User: What surface does this antibody Fv cover on its target, a PUL domain-containing protein from Mesangiospermae?

Target: MYLSPPSFLLQRSYAVLLIEKKDQEGQSQVLSAALVIVEEENLEVDSKFRVLVAIGSLMLDGLVRKIALDLDVEQIAKAAKASKDAKIAEVGADIELLTKHS

Starting Fv: VH: QVQLVESGGGVVRPGRSLRLSCAASGFTFSNYAYNWVRQAPGKGLEWVAYIRRKGYKKYYRDSVKGRFTISRDDSKNTLYLQMNSLRTEDTAVYYCARRNYNFNPGDFVPRVLDVWGLGTTVTVSS VL: DIVMTQSPLSLSVTPGEPASISCRSSQSVVDNSGNSFLDWYLQKPGHSPQLLIYLASNRFSGVPDRFSGSGSGTEYTLKISRVEAEDVGVYYCMQGFESPRTFGQGTKLEIK

The two are predicted to dock like this:
């Protein structure tokens, strides 16, 4: 599994496809991977932004959102909001807003 | 085998404290979230408290807020419920229950209480 | 808090006959994506609860196919197509839609 790079799974098009198919198992697997990857210290800003957009998009499903909360996505949203990069801070705020739905 | 075992129940007077423990075996304790659920004699199930992985968030039913504290020690594979200022209405069998986090292909069972302990009895009486 | 109301509270069934238990919530337990956060548990005499059905209609691993769940919104039903002696116990619905998680008051199933 080392050579199965998570970045292509986390691209916006993959998240949209999984959402369109309502594949909640696939969405949850991608979300779990995205939450690990987004905290990598050497992740480039553009890649970090794309991963955060994928996380937010996957969280539009209510079950996947509850799973994201179970996996502590609030910590990731908090860190993203504190970013100097305006796009990362904005998507962090969007994710934080999603964590406040029941 | 996957197992949860509660301990620390007993008979106490109102106003006293007890600490319940829930020891886990057969799985990676730190990967899961946990609940306490109680059942008064002859009554139904009542959710008491919940703790996320790493203890980042804790939730309590209103009737125990400020009196009970849920906690976890991942190094000891143990869940706890500290019960202070006990009242007669806290008399119940207390179960710990694991929240399932399985994302494996073909075995996706999200957010259920899939493993329950055997229960430990707390009796609060004068 | 979401109140879960079960009916009947007690039911006595001849072996091999069907049983039906209903669970009503005080507000919808369905999210905007159509997920029904309604689980069913069985507590056999002298035992801790065990999961039967999750997300309204999915059988948990090892649960016999004579058990089925259905419903949406505020109304949910657990059906047992042919009751067996081992099905005796108390059945609880539980909502996982919002905190605090709440159970129905239970339905005791007995064999005639």
């Amino acid at each position: 599994m080392y050579l199965s790079p998570p970045s292509f799974l986390l691209q916006r098009s993959y998240a949209v496809l999984l959402i369109e198919k309502k594949d909640q198992e696939g969405q949850s697997q991608v979300l779990s991977a995205a939450l690990v990857i987004v905290e990598e210290e050497n992740l480039e800003v553009d890649s970090k932004f794309r991963v955060l957009v994928a996380i937010g998009s996957l969280m539009l499903d209510g079950l996947v959102r509850k799973i994201a909360l179970d996996l502590d996505v609030e910590q990731i949203a908090k860190a993203a909001k504190a970013s100097k990069d305006a796009k990362i801070a904005e998507v962090g705020a969007d994710i934080e807003l999603l964590t406040k739905h029941s | 085998q996957v197992q949860l075992v509660e301990s620390g129940g007993g008979v106490v007077r109102p106003g006293r404290s007890l600490r319940l423990s829930c020891a886990a075996s057969g799985f990676t304790f730190s990967n899961y979230a946990y609940n306490w659920v109680r059942q008064a004699p002859g009554k139904g199930l009542e959710w008491v408290a919940y703790i996320r992985r790493k203890g980042y968030k804790k939730y309590y039913r209103d009737s125990v807020k400020g009196r009970f504290t849920i906690s976890r020690d991942d190094s000891k594979n143990t869940l706890y419920l500290q019960m202070n200022s006990l009242r007669t209405e806290d008399t119940a069998v207390y179960y710990c229950a694991r929240r399932n986090y399985n994302f494996n292909p073909g075995d996706f069972v999200p957010r259920v209480l899939d493993v329950w302990g055997l229960g430990t009895t707390v009796t609060v009486s004068s | 808090d979401i109140v879960m109301t079960q009916s009947p509270l007690s039911l006595s069934v001849t072996p091999g006959e069907p049983a039906s238990i209903s669970c009503r919530s005080s507000q919808s337990v369905v999210d905007n994506s159509g997920n029904s956060f309604l689980d069913w548990y069985l507590q056999k005499p002298g035992h801790s609860p065990q999961l039967l059905i999750y997300l309204a209609s999915n059988r948990f691993s090892g649960v016999p196919d004579r058990f089925s769940g259905s419903g949406s919104g505020t109304e949910y039903t657990l059906k047992i197509s042919r009751v067996e002696a081992e099905d005796v116990g108390v059945y609880y619905c539980m909502q996982g839609f919002e905190s605090p998680r709440t159970f129905g008051q239970g339905t005791k199933l007995e064999i005639k």

Advisor: It covers a mostly helical patch. The target's L63, I67 and L71 form a hydrophobic strip, bordered by Q24, E25 and S28, by K66, and by the acidic D61, D70, D72 and E74.

Binder residues are marked HC for heavy chain or LC for light chain, and unmarked residues are the target's. Numbering runs sequentially along each chain. All structures and binding changes here are computed predictions rather than observations.

User: Gain, loss or no change from HC R52S?

Advisor: A predicted gain. In CDR-H2, the arginine touches L69, hydrogen-bonds to its backbone and forms a salt bridge with E74. Serine instead hydrogen-bonds to D72. The HC R53 backbone gains hydrogen bonds to D70 and D72, and HC K57 takes over pairing with E74, so a smaller residue may let the loop settle closer. This mutant becomes the running best.

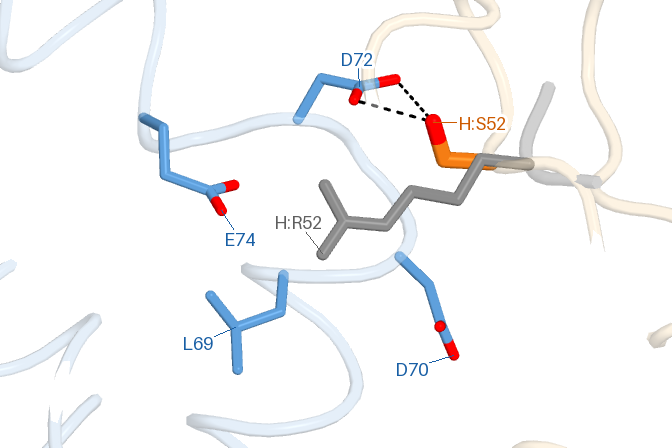
HC R52S, with the old side chain in gray, the new one in orange and target residues L69, D70, D72 and E74 in blue. Dashes in these pictures mark polar contacts in a single prediction; only those that persist from model to model count as bonds in the text.

User: How's binding affected by LC F37L?

Advisor: Negatively, in the prediction. This CDR-L1 phenylalanine rests against L63 and K66, while leucine reaches only K66. Elsewhere, HC F108 and LC D31 gain contacts, but HC F103 loses S28 and Q29. The broad ring probably covers the hydrophobic strip better, and it stays.

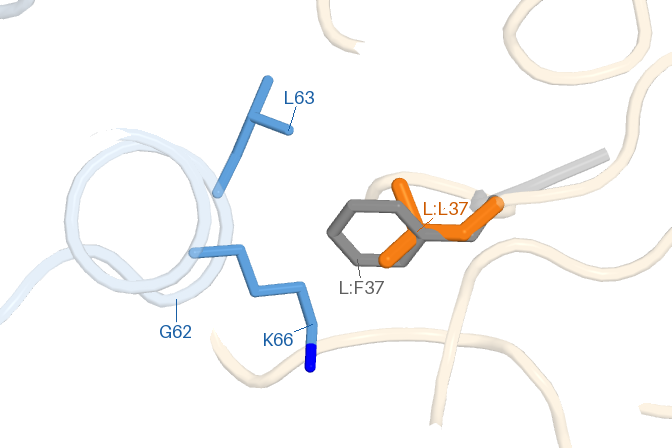
LC F37L beside target residues G62, L63 and K66.

User: Does HC R111K compromise recognition of the target?

Advisor: Yes, recognition is predicted to suffer. In CDR-H3, both side chains lie along L63, K66 and I67 and form a salt bridge with D70, so their own contacts don't explain the loss. Arginine's flat guanidinium group may fit better, and the HC R53 backbone bond to D72 also disappears. Arginine is kept.

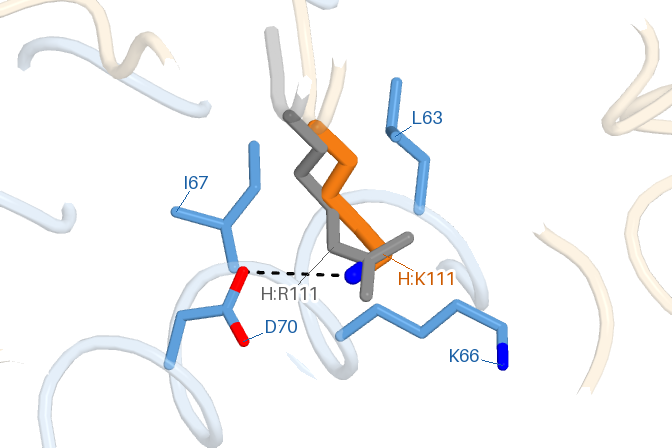
HC R111K with target residues L63, K66, I67 and D70.

User: Identify the impact of LC S33D on binding strength.

Advisor: Predicted binding strength decreases. Either residue in this CDR-L1 position touches D61 and hydrogen-bonds to the G62 backbone, but aspartate brings a negative charge close to D61. Repulsion is the likely cost, though HC R53 again loses its bond to D72. Serine stays.

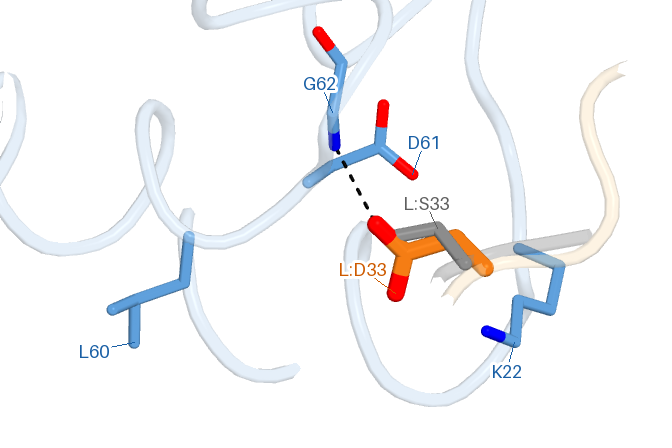
LC S33D near target residues K22, L60, D61 and G62.

User: Gain, loss or no change from LC F37V?

Advisor: A large predicted loss. The mutant can't be placed reliably on the target, so there are no new contacts to interpret. Taken with leucine, the result suggests that shrinking this side chain progressively removes support from L63 and K66. The running best keeps phenylalanine.

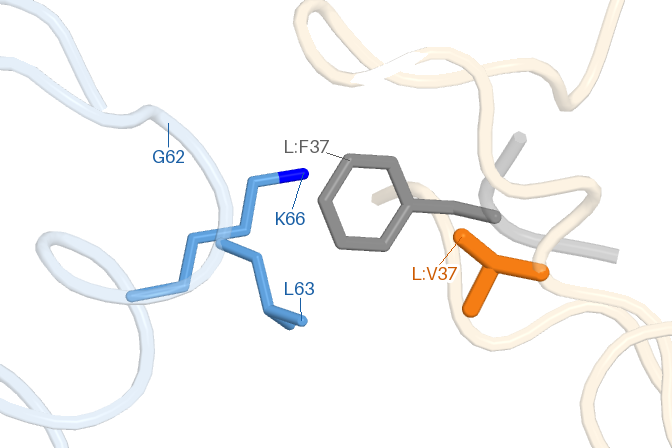
LC F37V with target residues G62, L63 and K66.

User: How's binding affected by HC K57T?

Advisor: It isn't, really, according to the prediction. The CDR-H2 lysine forms salt bridges with D72 and E74 and hydrogen-bonds to the L69 backbone, whereas threonine only grazes the acids. Those charge pairs may earn little more than it costs to strip them of water. The mutation isn't carried forward.

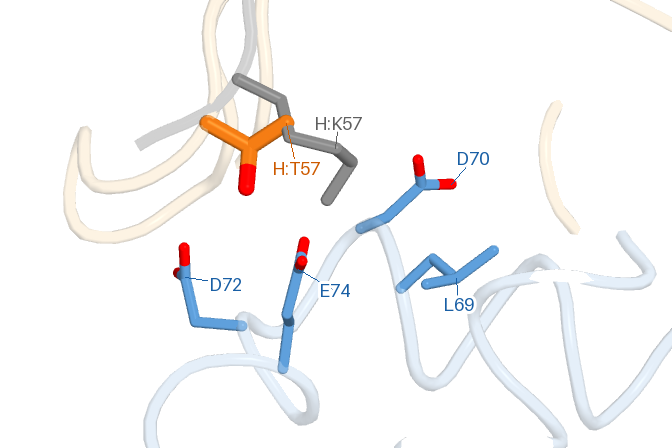
HC K57T beside target residues L69, D70, D72 and E74.

User: Does HC Y101I compromise recognition of the target?

Advisor: No, predicted recognition improves. The CDR-H3 tyrosine sits against D70 and L71 and hydrogen-bonds to D70. Isoleucine keeps the packing without that bond, while HC F108 gains contact with I67. A compact aliphatic side chain may suit the strip well enough to outweigh hydrogen bonds lost here and at HC R53 and HC F103. HC Y101I joins HC R52S in the running best.

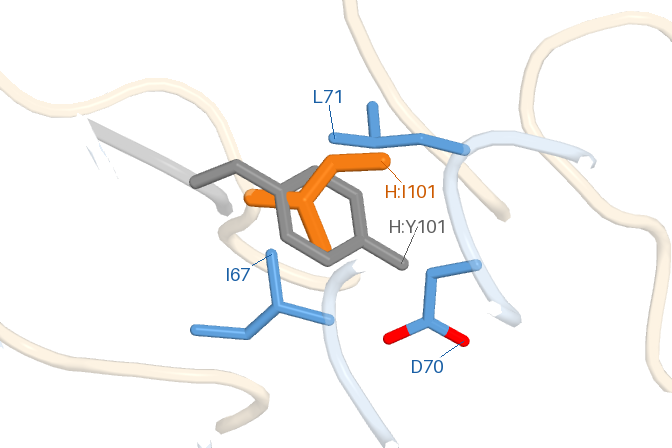
HC Y101I with target residues I67, D70 and L71.

User: Identify the impact of HC Y56H on the strength of binding.

Advisor: Computed binding strength decreases. Both rings lie against D72 and Q75 from CDR-H2, and the histidine mutant even adds a backbone hydrogen bond to D72. The contacts don't account for the drop, although tyrosine's larger ring may cover this edge better. Tyrosine remains.

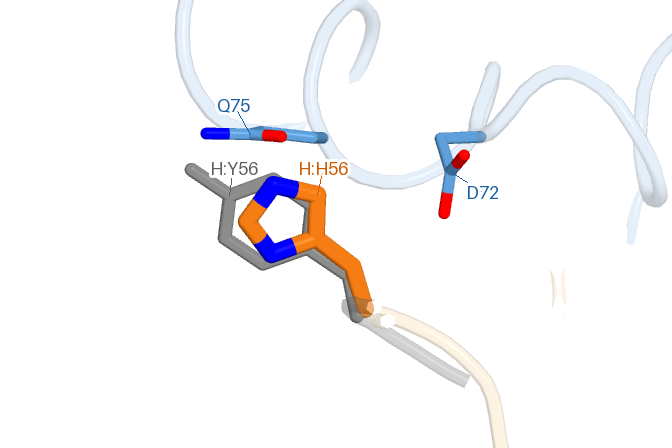
HC Y56H next to target residues D72 and Q75.

User: Gain, loss or no change from HC R99L?

Advisor: A large predicted gain. This CDR-H3 arginine forms a salt bridge with D70, which leucine hardly reaches. Meanwhile, LC D31 gains a hydrogen bond to the L63 backbone. Since HC R111 already pairs with D70, another bulky cation may cost more in crowding and lost hydration than it returns. HC R99L is added to the running best.

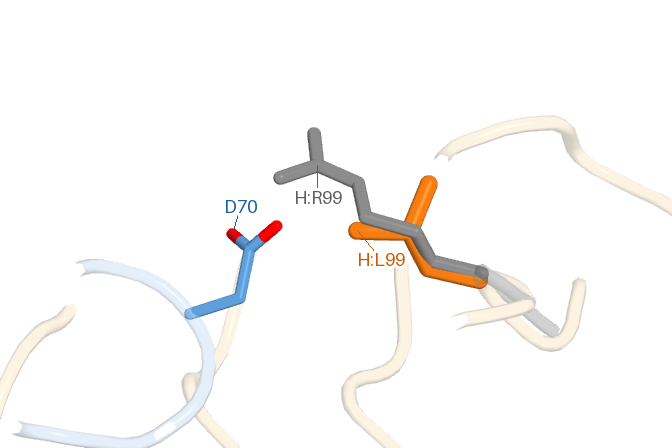
HC R99L with target residue D70.

User: How's binding affected by LC N35T?

Advisor: Hardly at all, as modelled. Asparagine and threonine both hydrogen-bond to Q24, so either small polar residue seems adequate. Nearby in CDR-L1, LC N32 gains bonds to the L60 and G62 backbones, while LC S33 loses its bond to G62 and LC D31 approaches the like-charged D61. These shifts may cancel. The running best is unchanged.

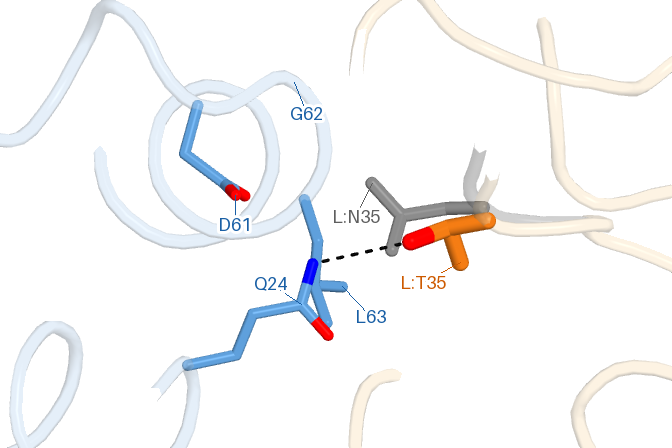
LC N35T near target residues Q24, D61, G62 and L63.

User: Does HC Y50M compromise recognition of the target?

Advisor: No, recognition is expected to be about the same. The CDR-H2 tyrosine hydrogen-bonds to D70, and methionine simply leans against it. That bond appears dispensable, or is offset by new contacts such as LC S33 with D61. Tyrosine is retained.

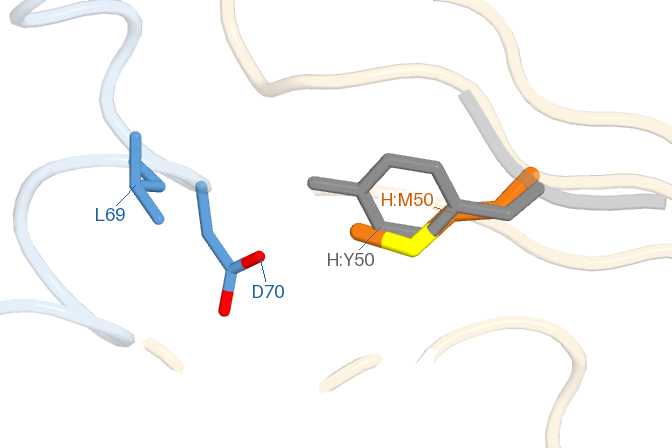
HC Y50M beside target residues L69 and D70.

User: Identify the impact of HC R111Y on this Fv's binding strength.

Advisor: Predicted binding strength decreases sharply. Tyrosine touches L63, K66 and D70, but gives up arginine's salt bridge to D70 and its contact with I67. HC F108 loses I67 as well. Lysine's milder loss, on an earlier running best, suggests that both charge and shape matter here. Arginine stays.

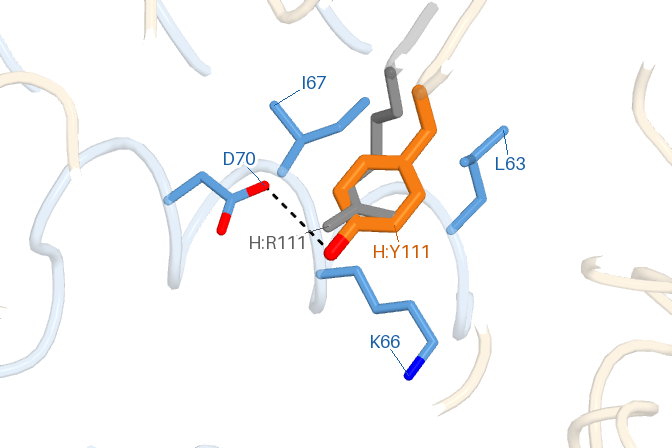
HC R111Y with target residues L63, K66, I67 and D70.

User: Gain, loss or no change from LC F97Q?

Advisor: Essentially no predicted change. This CDR-L3 position hydrogen-bonds to K66 through its backbone, which glutamine does just as phenylalanine does. That probably explains the tolerance for such a different side chain. The mutation isn't kept.

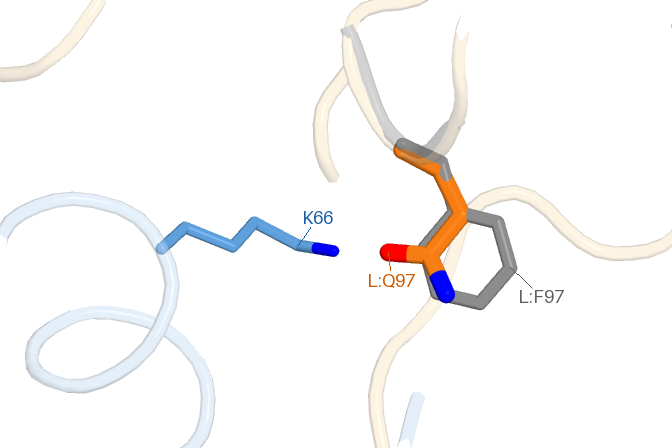
LC F97Q next to target residue K66.

User: How's binding affected by LC D31W?

Advisor: Not appreciably, in the prediction. The CDR-L1 aspartate touches G62 and hydrogen-bonds to the L63 backbone. Tryptophan spreads across G62, R65, H101 and S102, but the L63 bond goes, as does the one from LC S33 to G62. Wider coverage seems only to balance the lost polar contacts, and aspartate remains.

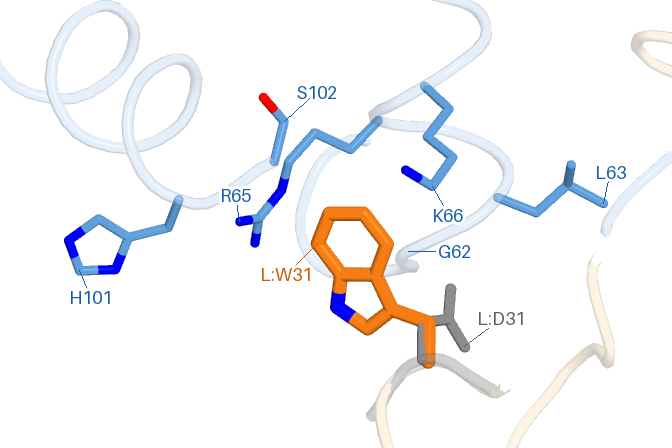
LC D31W among target residues G62, L63, R65, K66, H101 and S102.

User: Does HC F108M compromise recognition of the target?

Advisor: Yes, modelled recognition is compromised. This CDR-H3 phenylalanine spans Q24, E25 and S28 on one side and L63 and I67 on the other. Methionine keeps only E25, and HC F103 also loses I67. The rigid ring probably fills the space between the helices better than a flexible chain can, so phenylalanine stays.

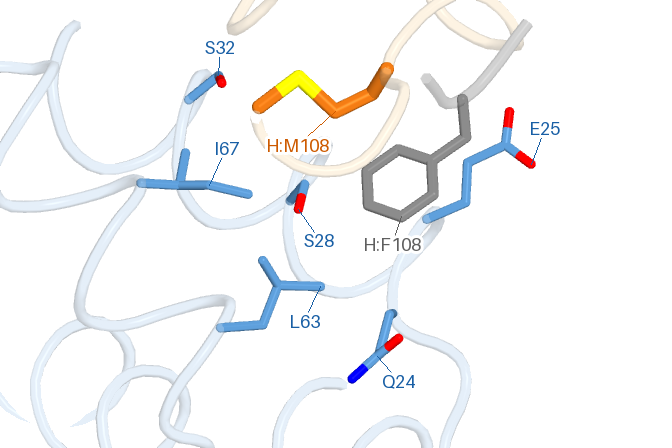
HC F108M with target residues Q24, E25, S28, S32, L63 and I67.

User: Which design is best overall?

Advisor: The mutant combining HC R52S, HC Y101I and HC R99L. It is predicted to bind far better than the start, with a confidently modelled interface.

Its sequence: VH: QVQLVESGGGVVRPGRSLRLSCAASGFTFSNYAYNWVRQAPGKGLEWVAYISRKGYKKYYRDSVKGRFTISRDDSKNTLYLQMNSLRTEDTAVYYCARLNINFNPGDFVPRVLDVWGLGTTVTVSS VL: DIVMTQSPLSLSVTPGEPASISCRSSQSVVDNSGNSFLDWYLQKPGHSPQLLIYLASNRFSGVPDRFSGSGSGTEYTLKISRVEAEDVGVYYCMQGFESPRTFGQGTKLEIK

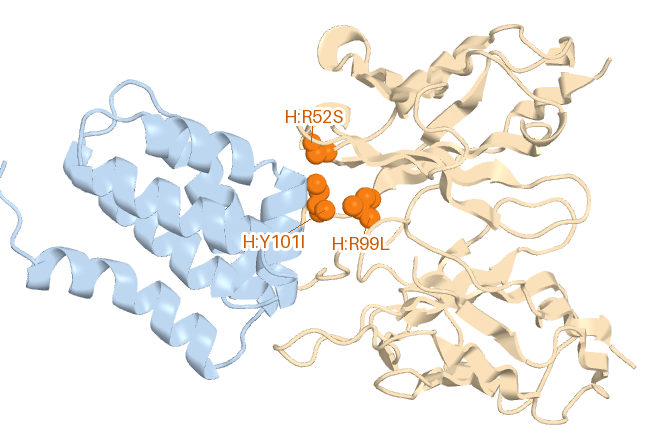
The whole final complex, with the target in pale blue, the binder in pale orange and side chains that differ from the start as orange spheres.

User: What does this target want from a binder?

Advisor: The predictions favor aromatic cover for the hydrophobic strip, with phenylalanine at HC 108 against L63 and I67 and at LC 37 against L63 and K66. They favor arginine at HC 111, lying along that strip and pairing with D70. Around it they prefer aliphatic residues, leucine at HC 99 and isoleucine at HC 101. Near D72, they favor a small serine at HC 52 and tyrosine over histidine at HC 56.

HC 50, HC 57, LC 31, LC 35 and LC 97 each tolerate the one replacement tried, with no clear predicted benefit.

The predictions argue against trading away the rings at LC 37 or HC 108, replacing HC R111, or putting an acid at LC 33 beside D61. They also discourage matching every target acid with a positive charge: arginines at HC 52 and HC 99 both form salt bridges, yet modelled binding improves when smaller, neutral residues take their place.